Scientist: How does an antibody grip a surface where oily side chains sit beside both positive and negative charges? That is the problem posed by our target, a lysozyme inhibitor LprI N-terminal domain-containing protein.

Target sequence: MIMTRTTTTGLGFAILLIAANLAQAASFDCDSKELKADEKAICDNRALNDADVKMVTTFELLSGLLAMGSRGTLQDEQTAWLKKRQECGADATCIKAAYDERLKQLGESYKNINRPL

Starting antibody Fv: VH: EVQLVESGGGLVQPGGSLRLSCAASGFPFSSKDMNWVRQAPGKGLEWVGEILRTRFGGTTHYAESVKGRFTISRDDSKNSLYLQMNSLKTEDTAVYYCARLGGTYSGLSGDYYAFAPWGQGTTVTVSS VL: DIVMTQTPLSLSVTPGQPASISCKSSQSLLDPFGHTMLNWVLQKPGQSPQRLIYEASKRYSGVPDRFSGSGSGTDFTLKISRVEAEDVGVYYCMQIAGAATFGQGTKLEIK

Predicted structure:
């Protein structure tokens, strides 16, 4: 969802607003008191949070382009990937590698939809 | 144990309304897409519609035969799926099943896409 | 909607003999990722449907290996190599390449 009320008039410190926005990383709520170890590490690391936003945005766009069975397969792949990320625990290097792999997979899925003949 | 239990079926006159419920247990209901499928007496299976998991906006899609008359909703706090049926016709007479789309997961090629589990069904009879 | 046509609609088979069920779709069931979105389900008498085959040819866990599926594009077949008494019921092909649709069903009986 896009917030039209982004008030960057205090410009230099929109950083606080970005952190507040990232408190609701698109795949989970960073304000939750029930965060798992990998989720907390993602919330505490700007690069991992950015990767999560990119990943989930790409995933949601792809889901909207696919019909029932293909959409379901993509969703099942997402659930399996989330379990793999969770196995990283708080290890930021492991989590980053998981995001890099998933973003590559999602990119390949998108190319298959738009594959030239 | 994964279970789906339908309820709310009954006898109704043409033009009437009825609301079906499906109680889910044994799996993370809020993270699953749900479906209604029906089976008229002595006939085959017919997909009625779907509702996506709440993270995907709870978007609904319907078979053309019911579009505009049926509404699917979900209440994740109660692990419940609903089918509101309005302007009922005699051809809506059927056993109605709720079904989860998906399966038990393993890696990227794990247990696989199907309607599973299915509930036991609830019978709707539309007659004058 | 994708129309699914099954033949035959009814089958009587002697125990231990093979059975074969055909399913045709009105359009290709191949999805953009190379998956064939064709499933087979069985509804035993008095029961809800249960899964058998996915992606035209792959068995779900717990499905006996006497069940096999084949086909691609628009033409699909379910075979049972040796029919047993427990195989009685109605077999449906089902597609999810679009919104789900089912074939008419094939009733399998033991004679």
């Amino acid at each position: 969802m896009i917030m039209t009320r982004t008030t960057t008039t205090g410009l230099g410190f929109a950083i606080l607003l970005i952190a507040a926005n990232l408190a609701q990383a698109a795949s989970f709520d960073c304000d939750s008191k029930e965060l798992k170890a990998d989720e907390k590490a993602i919330c505490d690391n700007r690069a991992l949070n950015d990767a999560d936003v990119k990943m989930v945005t790409t995933f949601e766009l792809l889901s909207g382009l696919l019909a029932m069975g293909s959409r379901g397969t993509l969703q099942d792949e997402q659930t399996a990937w989330l379990k793999k990320r969770q196995e990283c625990g708080a290890d930021a290097t492991c989590i980053k590698a998981a995001y890099d792999e998933r973003l590559k997979q999602l990119g390949e899925s998108y190319k298959n939809i738009n594959r030239p003949l | 144990e994964v279970q789906l239990v339908e309820s709310g079926g009954g006898l109704v006159q043409p033009g009437g309304s009825l609301r079906l419920s499906c109680a889910a247990s044994g799996f993370p209901f809020s993270s699953k897409d749900m479906n209604w499928v029906r089976q008229a007496p002595g006939k085959g299976l017919e997909w009625v519609g779907e509702i996506l998991r709440t993270r995907f906006g709870g978007t609904t899609h319907y078979a053309e035969s019911v579009k505009g008359r049926f509404t699917i909703s979900r209440d994740d706090s109660k692990n419940s799926l609903y089918l509101q049926m309005n302007s009922l016709k005699t051809e809506d007479t059927a056993v109605y099943y709720c079904a989860r789309l998906g399966g038990t997961y393993s890696g990227l090629s794990g247990d696989y896409y199907a309607f599973a589990p299915w509930g036991q069904g609830t019978t709707v009879t539309v007659s004058s | 909607d994708i129309v699914m046509t099954q033949t035959p609609l009814s089958l009587s088979v002697t125990p231990g003999q093979p059975a074969s069920i055909s399913c045709k779709s009105s359009q290709s069931l191949l999805d953009p990722f190379g998956h064939t979105m064709l499933n087979w389900v069985l509804q035993k008498p008095g029961q809800s449907p249960q899964r058998l085959i996915y992606e035209a040819s792959k068995r779900y866990s717990g499905v006996p290996d006497r069940f096999s599926g084949s086909g691609s594009g628009t033409d699909f077949t379910l075979k049972i190599s040796r029919v047993e008494a427990e195989d009685v019921g109605v077999y449906y092909c089902m597609q999810i390449a679009g919104a789900a649709t089912f074939g008419q069903g094939t009733k399998l009986e033991i004679k």

Colleague: All the structures and binding effects here are predictions, not measurements. Numbering runs sequentially along each chain. At the start, heavy W47, heavy L101, light I96 and light A100 surround target M68, while heavy E50 forms a salt bridge with target R71.

Scientist: Would light D31W, in CDR-L1, tighten or loosen the grip?

Colleague: Loosen it, the predictions say. Aspartate hydrogen-bonds to target S70, whereas tryptophan only rests against it. The pose shifts, and light F33 loses target L66, S109 and N112, suggesting that the bulky ring disturbs its neighbours. The start remains the incumbent, our best so far.

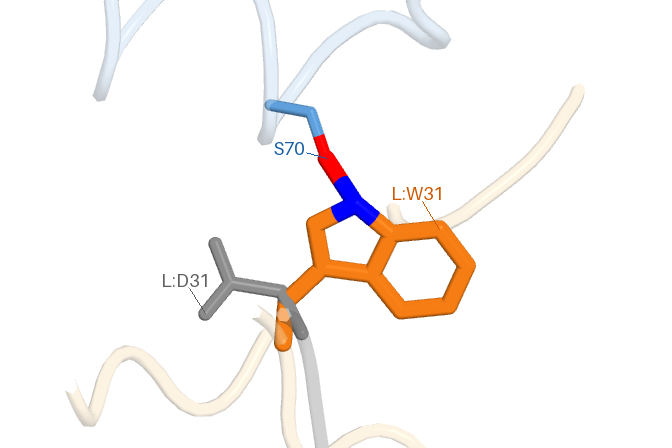
Light D31W beside target S70, with the old side chain gray, the new one orange and the target blue. Dashes in these pictures mark polar contacts in a single prediction; the discussion ignores those that don't recur across predictions.

Scientist: Where does the CDR-H3 mutant with heavy S106Y and F115E stand?

Colleague: Ahead in predicted binding, so it becomes the incumbent. The serine only grazes target A80, and the phenylalanine target M68. Neither replacement makes a steady contact here, so the contacts don't explain the gain, and neither mutation can take sole credit.

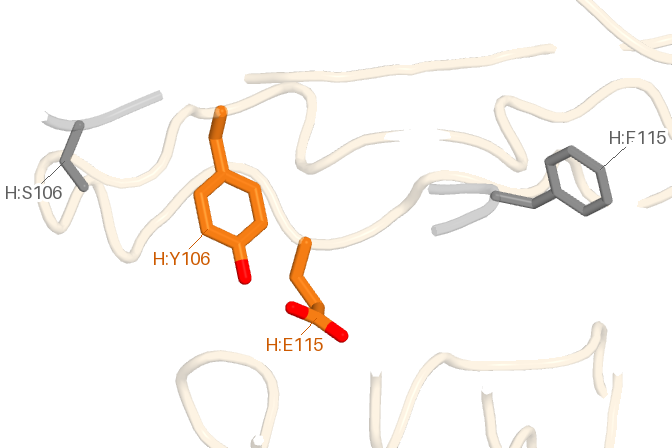
Heavy S106Y and F115E, with the old binder laid onto the new pose and no target residue close enough to draw.

Scientist: Does heavy T104N, in the same loop, hold the target more tightly?

Colleague: Seemingly not; the modelled grip stays similar, and threonine stays. Both residues hydrogen-bond to target D76 through their backbone, which may make the side chain less important.

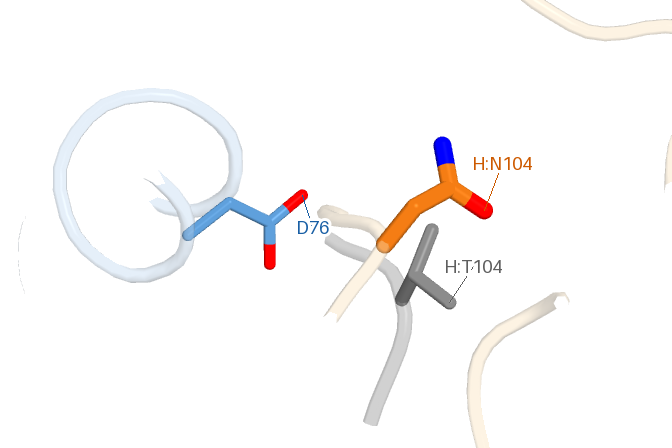
Heavy T104N beside target D76.

Scientist: Is heavy F56L, in CDR-H2, bad news for binding?

Colleague: No, it's predicted to be good news, and it joins the incumbent. Leucine lies against target E60 and S63, just as phenylalanine does. A smaller hydrophobic group may fit this helix more comfortably, though the unchanged partners leave the reason open.

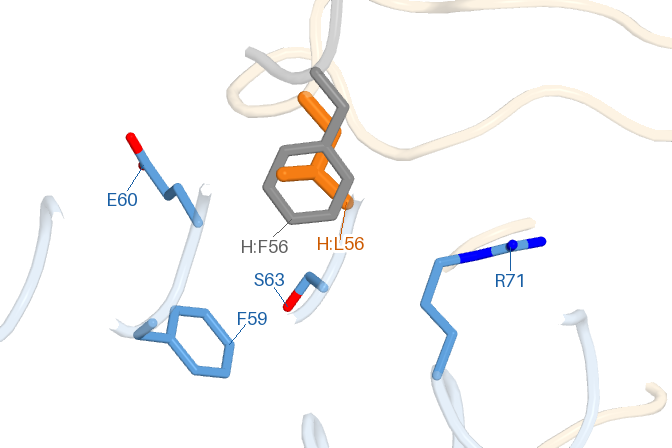
Heavy F56L with target F59, E60, S63 and R71.

Scientist: What's the verdict on light A97S, in CDR-L3?

Colleague: Neutral, with computed binding about unchanged, so alanine stays. Either residue just brushes target A67, and the added hydroxyl finds no steady partner on the target.

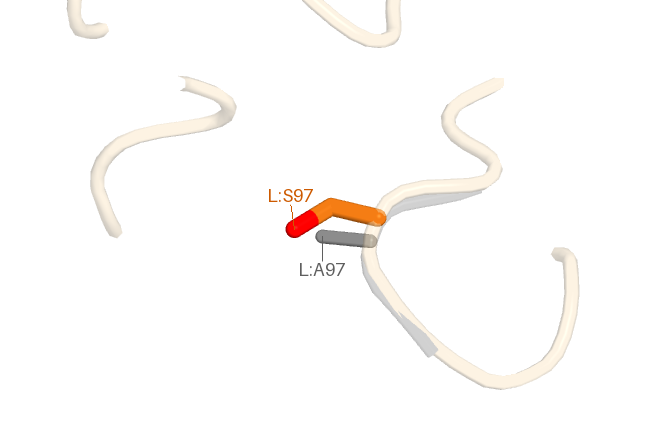
Light A97S, with no target residue near enough to show.

Scientist: Is heavy L52Y, in CDR-H2, harmful or helpful?

Colleague: Neither, going by the prediction, so leucine stays. Tyrosine keeps leucine's packing against target R71 and adds a hydrogen bond to it, but heavy T104 loses its bond to target D76. The gain and loss may cancel.

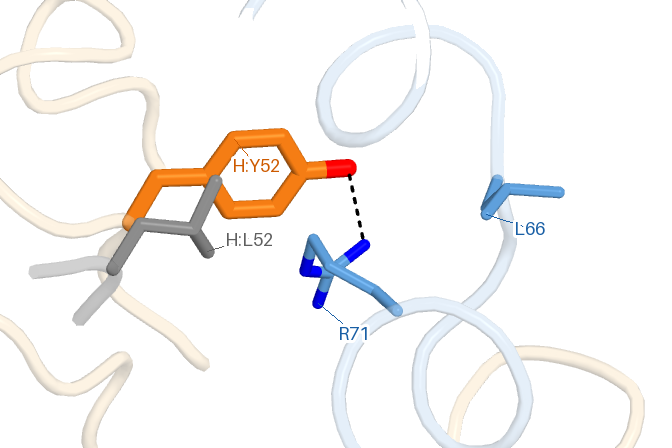
Heavy L52Y with target L66 and R71.

Scientist: Would heavy R53T, next door, tighten or loosen the grip?

Colleague: Tighten it, as modelled, giving a new incumbent. Arginine hydrogen-bonds to target Q75 but puts a positive charge near target R71. Threonine hardly reaches Q75, yet heavy D33 gains a backbone hydrogen bond to it, and heavy K32 gains a salt bridge with target D76 and a hydrogen bond to target T79. Removing the repulsion plausibly lets CDR-H1 settle against the target.

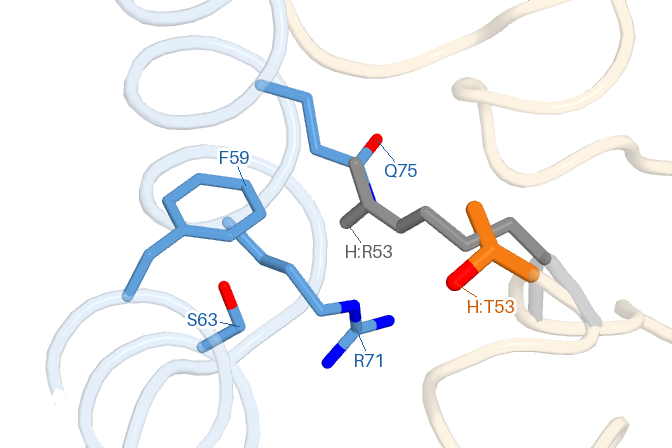
Heavy R53T with target F59, S63, R71 and Q75.

Scientist: Where do heavy G103P and Y106E together stand against that incumbent?

Colleague: Behind it in predicted binding, so both are dropped. Proline presses against target G72 and T73, which glycine only skims. However, the incumbent's heavy Y106 now lies against target T79 and A80, and glutamate gives that up. Lost packing or a constrained CDR-H3 backbone could be responsible.

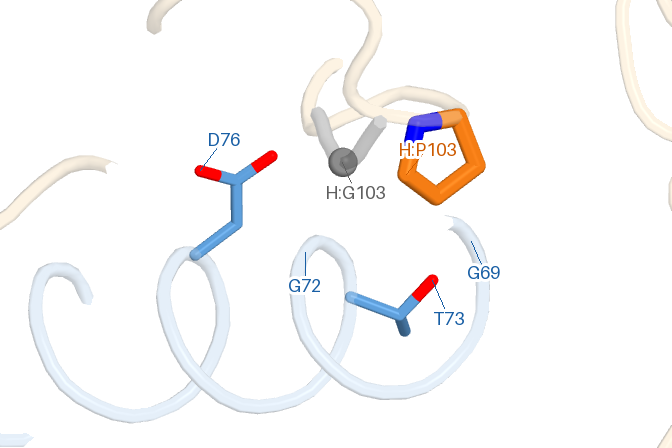
Heavy G103P with target G69, G72, T73 and D76.

Scientist: Does the mutant with heavy L52E and R55H hold on more tightly?

Colleague: Seemingly not; its predicted grip is far looser, and the incumbent stands. The mutant can't be placed reliably, so its contacts are unknown. It removes a leucine resting on target R71 and an arginine that salt-bridges target E60 and hydrogen-bonds to the backbone of target A26. Either loss could matter.

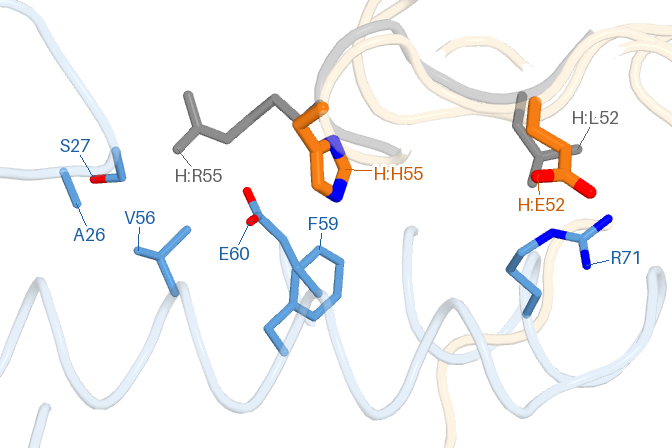
Heavy L52E and R55H laid onto the earlier design's pose, with target residues including A26, E60 and R71.

Scientist: Is heavy E50Y in CDR-H2, with light M37W in CDR-L1, bad news?

Colleague: Yes, very bad news for predicted binding, and neither is kept. Tyrosine trades the salt bridge with target R71 for contact with target M68, which heavy W47 loses. Tryptophan keeps methionine's contact with target G69, reaches target T73 and hydrogen-bonds to target S70, while light D31 stops packing there. The added bulk seems a poor substitute for the charge pair, though the two effects can't be separated.

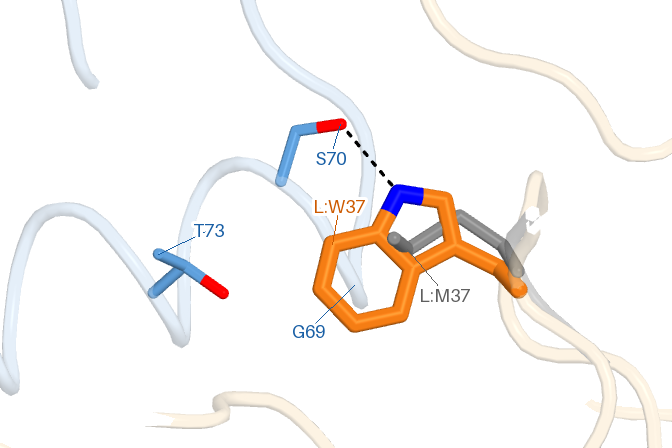
Light M37W with target G69, S70 and T73.

Scientist: What's the verdict on heavy Y105M, in CDR-H3?

Colleague: Neutral: expected binding is much the same, so tyrosine stays. Its backbone hydrogen-bonds to target D76, while methionine has no steady contact. That bond appears dispensable, perhaps because D76 has other partners.

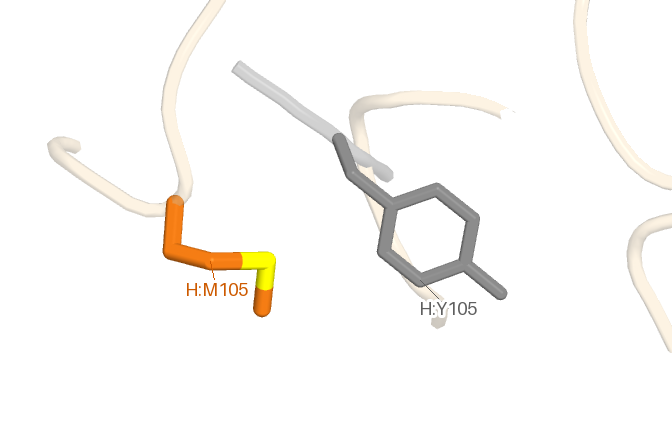
Heavy Y105M, with the old binder laid onto the new pose and no target residue within drawing range.

Scientist: Is heavy R100N, also in CDR-H3, harmful or helpful?

Colleague: Harmful, by prediction, so arginine stays. The shorter, neutral asparagine loses the salt bridge with target D76. Hydrogen bonds from heavy K32 to target T79 and from the heavy D33 backbone to target Q75 go too. Heavy R55 and L56 pick up contacts, apparently without compensating.

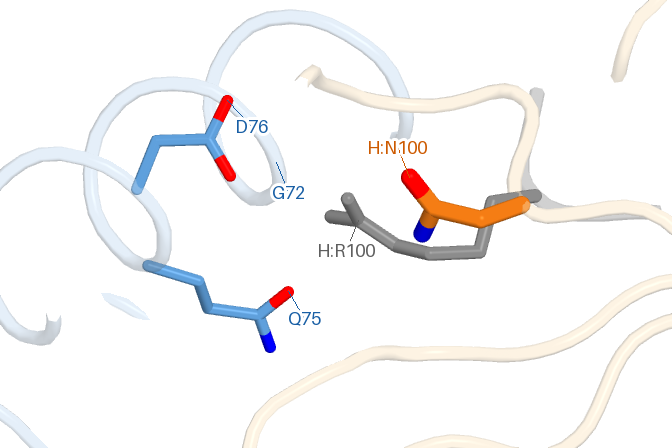
Heavy R100N with target G72, Q75 and D76.

Scientist: Would light P32Y, in CDR-L1, tighten or loosen the grip?

Colleague: Loosen it, as computed, so proline stays. Both residues lie against target I113, and light F33 even gains contact with target S70, so the contacts don't explain the loss. Proline's rigidity may help shape the loop.

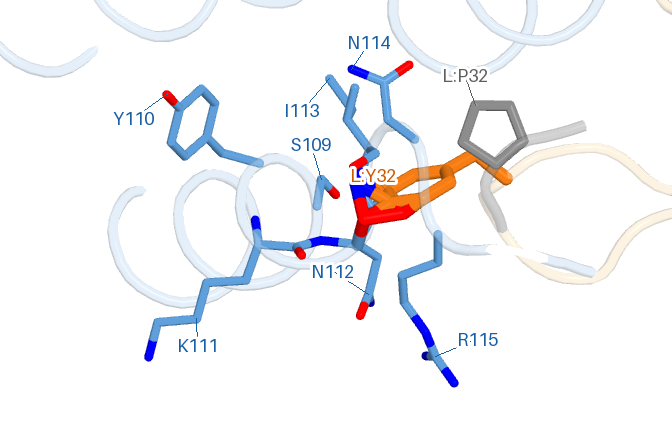
Light P32Y beside target residues S109 through R115.

Scientist: Where does the mutant with heavy D33N in CDR-H1 and heavy L101K in CDR-H3 stand?

Colleague: Far behind the incumbent in predicted binding, so it is set aside. Asparagine keeps a hydrogen bond to target Q75 but loses the salt bridge with target R71. Lysine abandons leucine's hydrophobic contact with target M68. Heavy R100 also loses its bridge to target D76, and heavy K32 its bond to target T79. Charge pairing and packing suffer together, so the blame can't be divided.

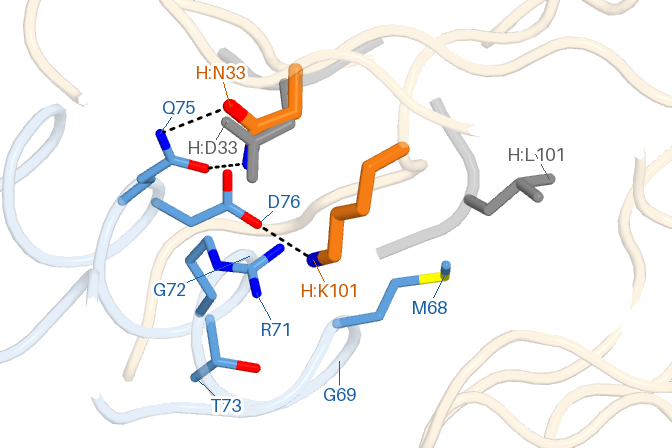
Heavy D33N and L101K with target residues including M68, R71, Q75 and D76.

Scientist: Does light A99M, in CDR-L3, hold on more tightly?

Colleague: Seemingly not; the computed grip is similar, and alanine stays. Despite its length, methionine only grazes target M68, as alanine does.

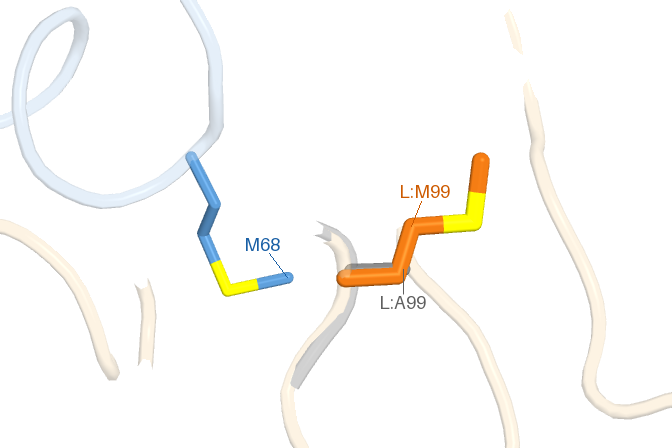
Light A99M beside target M68.

Scientist: Is heavy A114H, in CDR-H3, bad news?

Colleague: Neither good nor bad in the predictions, so the incumbent stands. Alanine scarcely reaches target D76 and histidine makes no steady contact, suggesting a peripheral position.

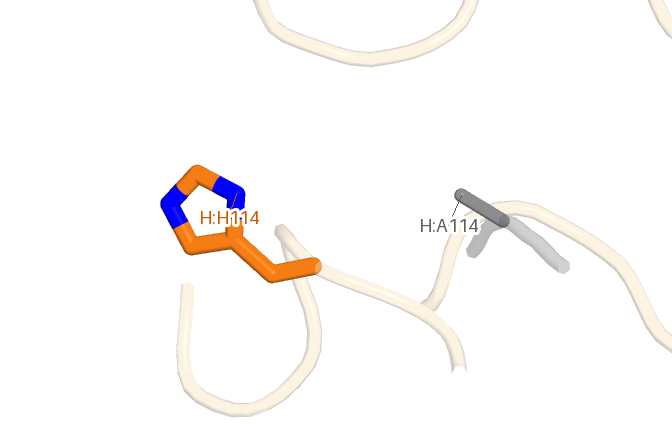
Heavy A114H, with the old binder laid onto the new pose and no target residue near enough to draw.

Scientist: Which design is best overall?

Colleague: The one carrying heavy R53T, F56L, S106Y and F115E. It is predicted to bind far better than the start, with a confidently modelled interface.

Final design: VH: EVQLVESGGGLVQPGGSLRLSCAASGFPFSSKDMNWVRQAPGKGLEWVGEILTTRLGGTTHYAESVKGRFTISRDDSKNSLYLQMNSLKTEDTAVYYCARLGGTYYGLSGDYYAEAPWGQGTTVTVSS VL: DIVMTQTPLSLSVTPGQPASISCKSSQSLLDPFGHTMLNWVLQKPGQSPQRLIYEASKRYSGVPDRFSGSGSGTDFTLKISRVEAEDVGVYYCMQIAGAATFGQGTKLEIK

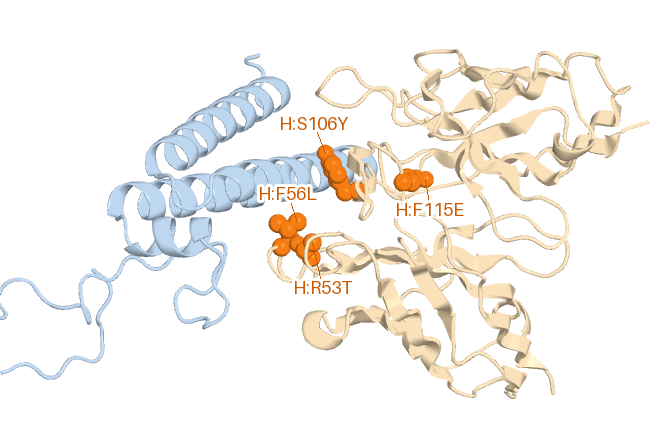
The whole final complex, with the target pale blue, the binder pale orange and side chains that differ from the start as orange spheres.

Scientist: So what does this target want from a binder?

Colleague: The predictions favor matched charges around hydrophobic packing. Acidic heavy D33 and E50 meet target R71, basic heavy K32 and R100 meet target D76, and heavy R55 meets target E60. Of these, only heavy R100 is changed in isolation. Nonpolar heavy W47, heavy L101, light I96 and light A100 enclose target M68, while light F33 covers target L66 and I113.

They also favor a small polar residue at light 31, proline at light 32, leucine over phenylalanine at heavy 56, and a small neutral residue at heavy 53. Heavy Y106 ends up against target T79 and A80, though its benefit appears only together with heavy E115.

They argue against positive charge near target R71, broken salt bridges and large aromatics at light 31 or 32. An extra contact need not improve predicted binding, especially when it costs an existing one.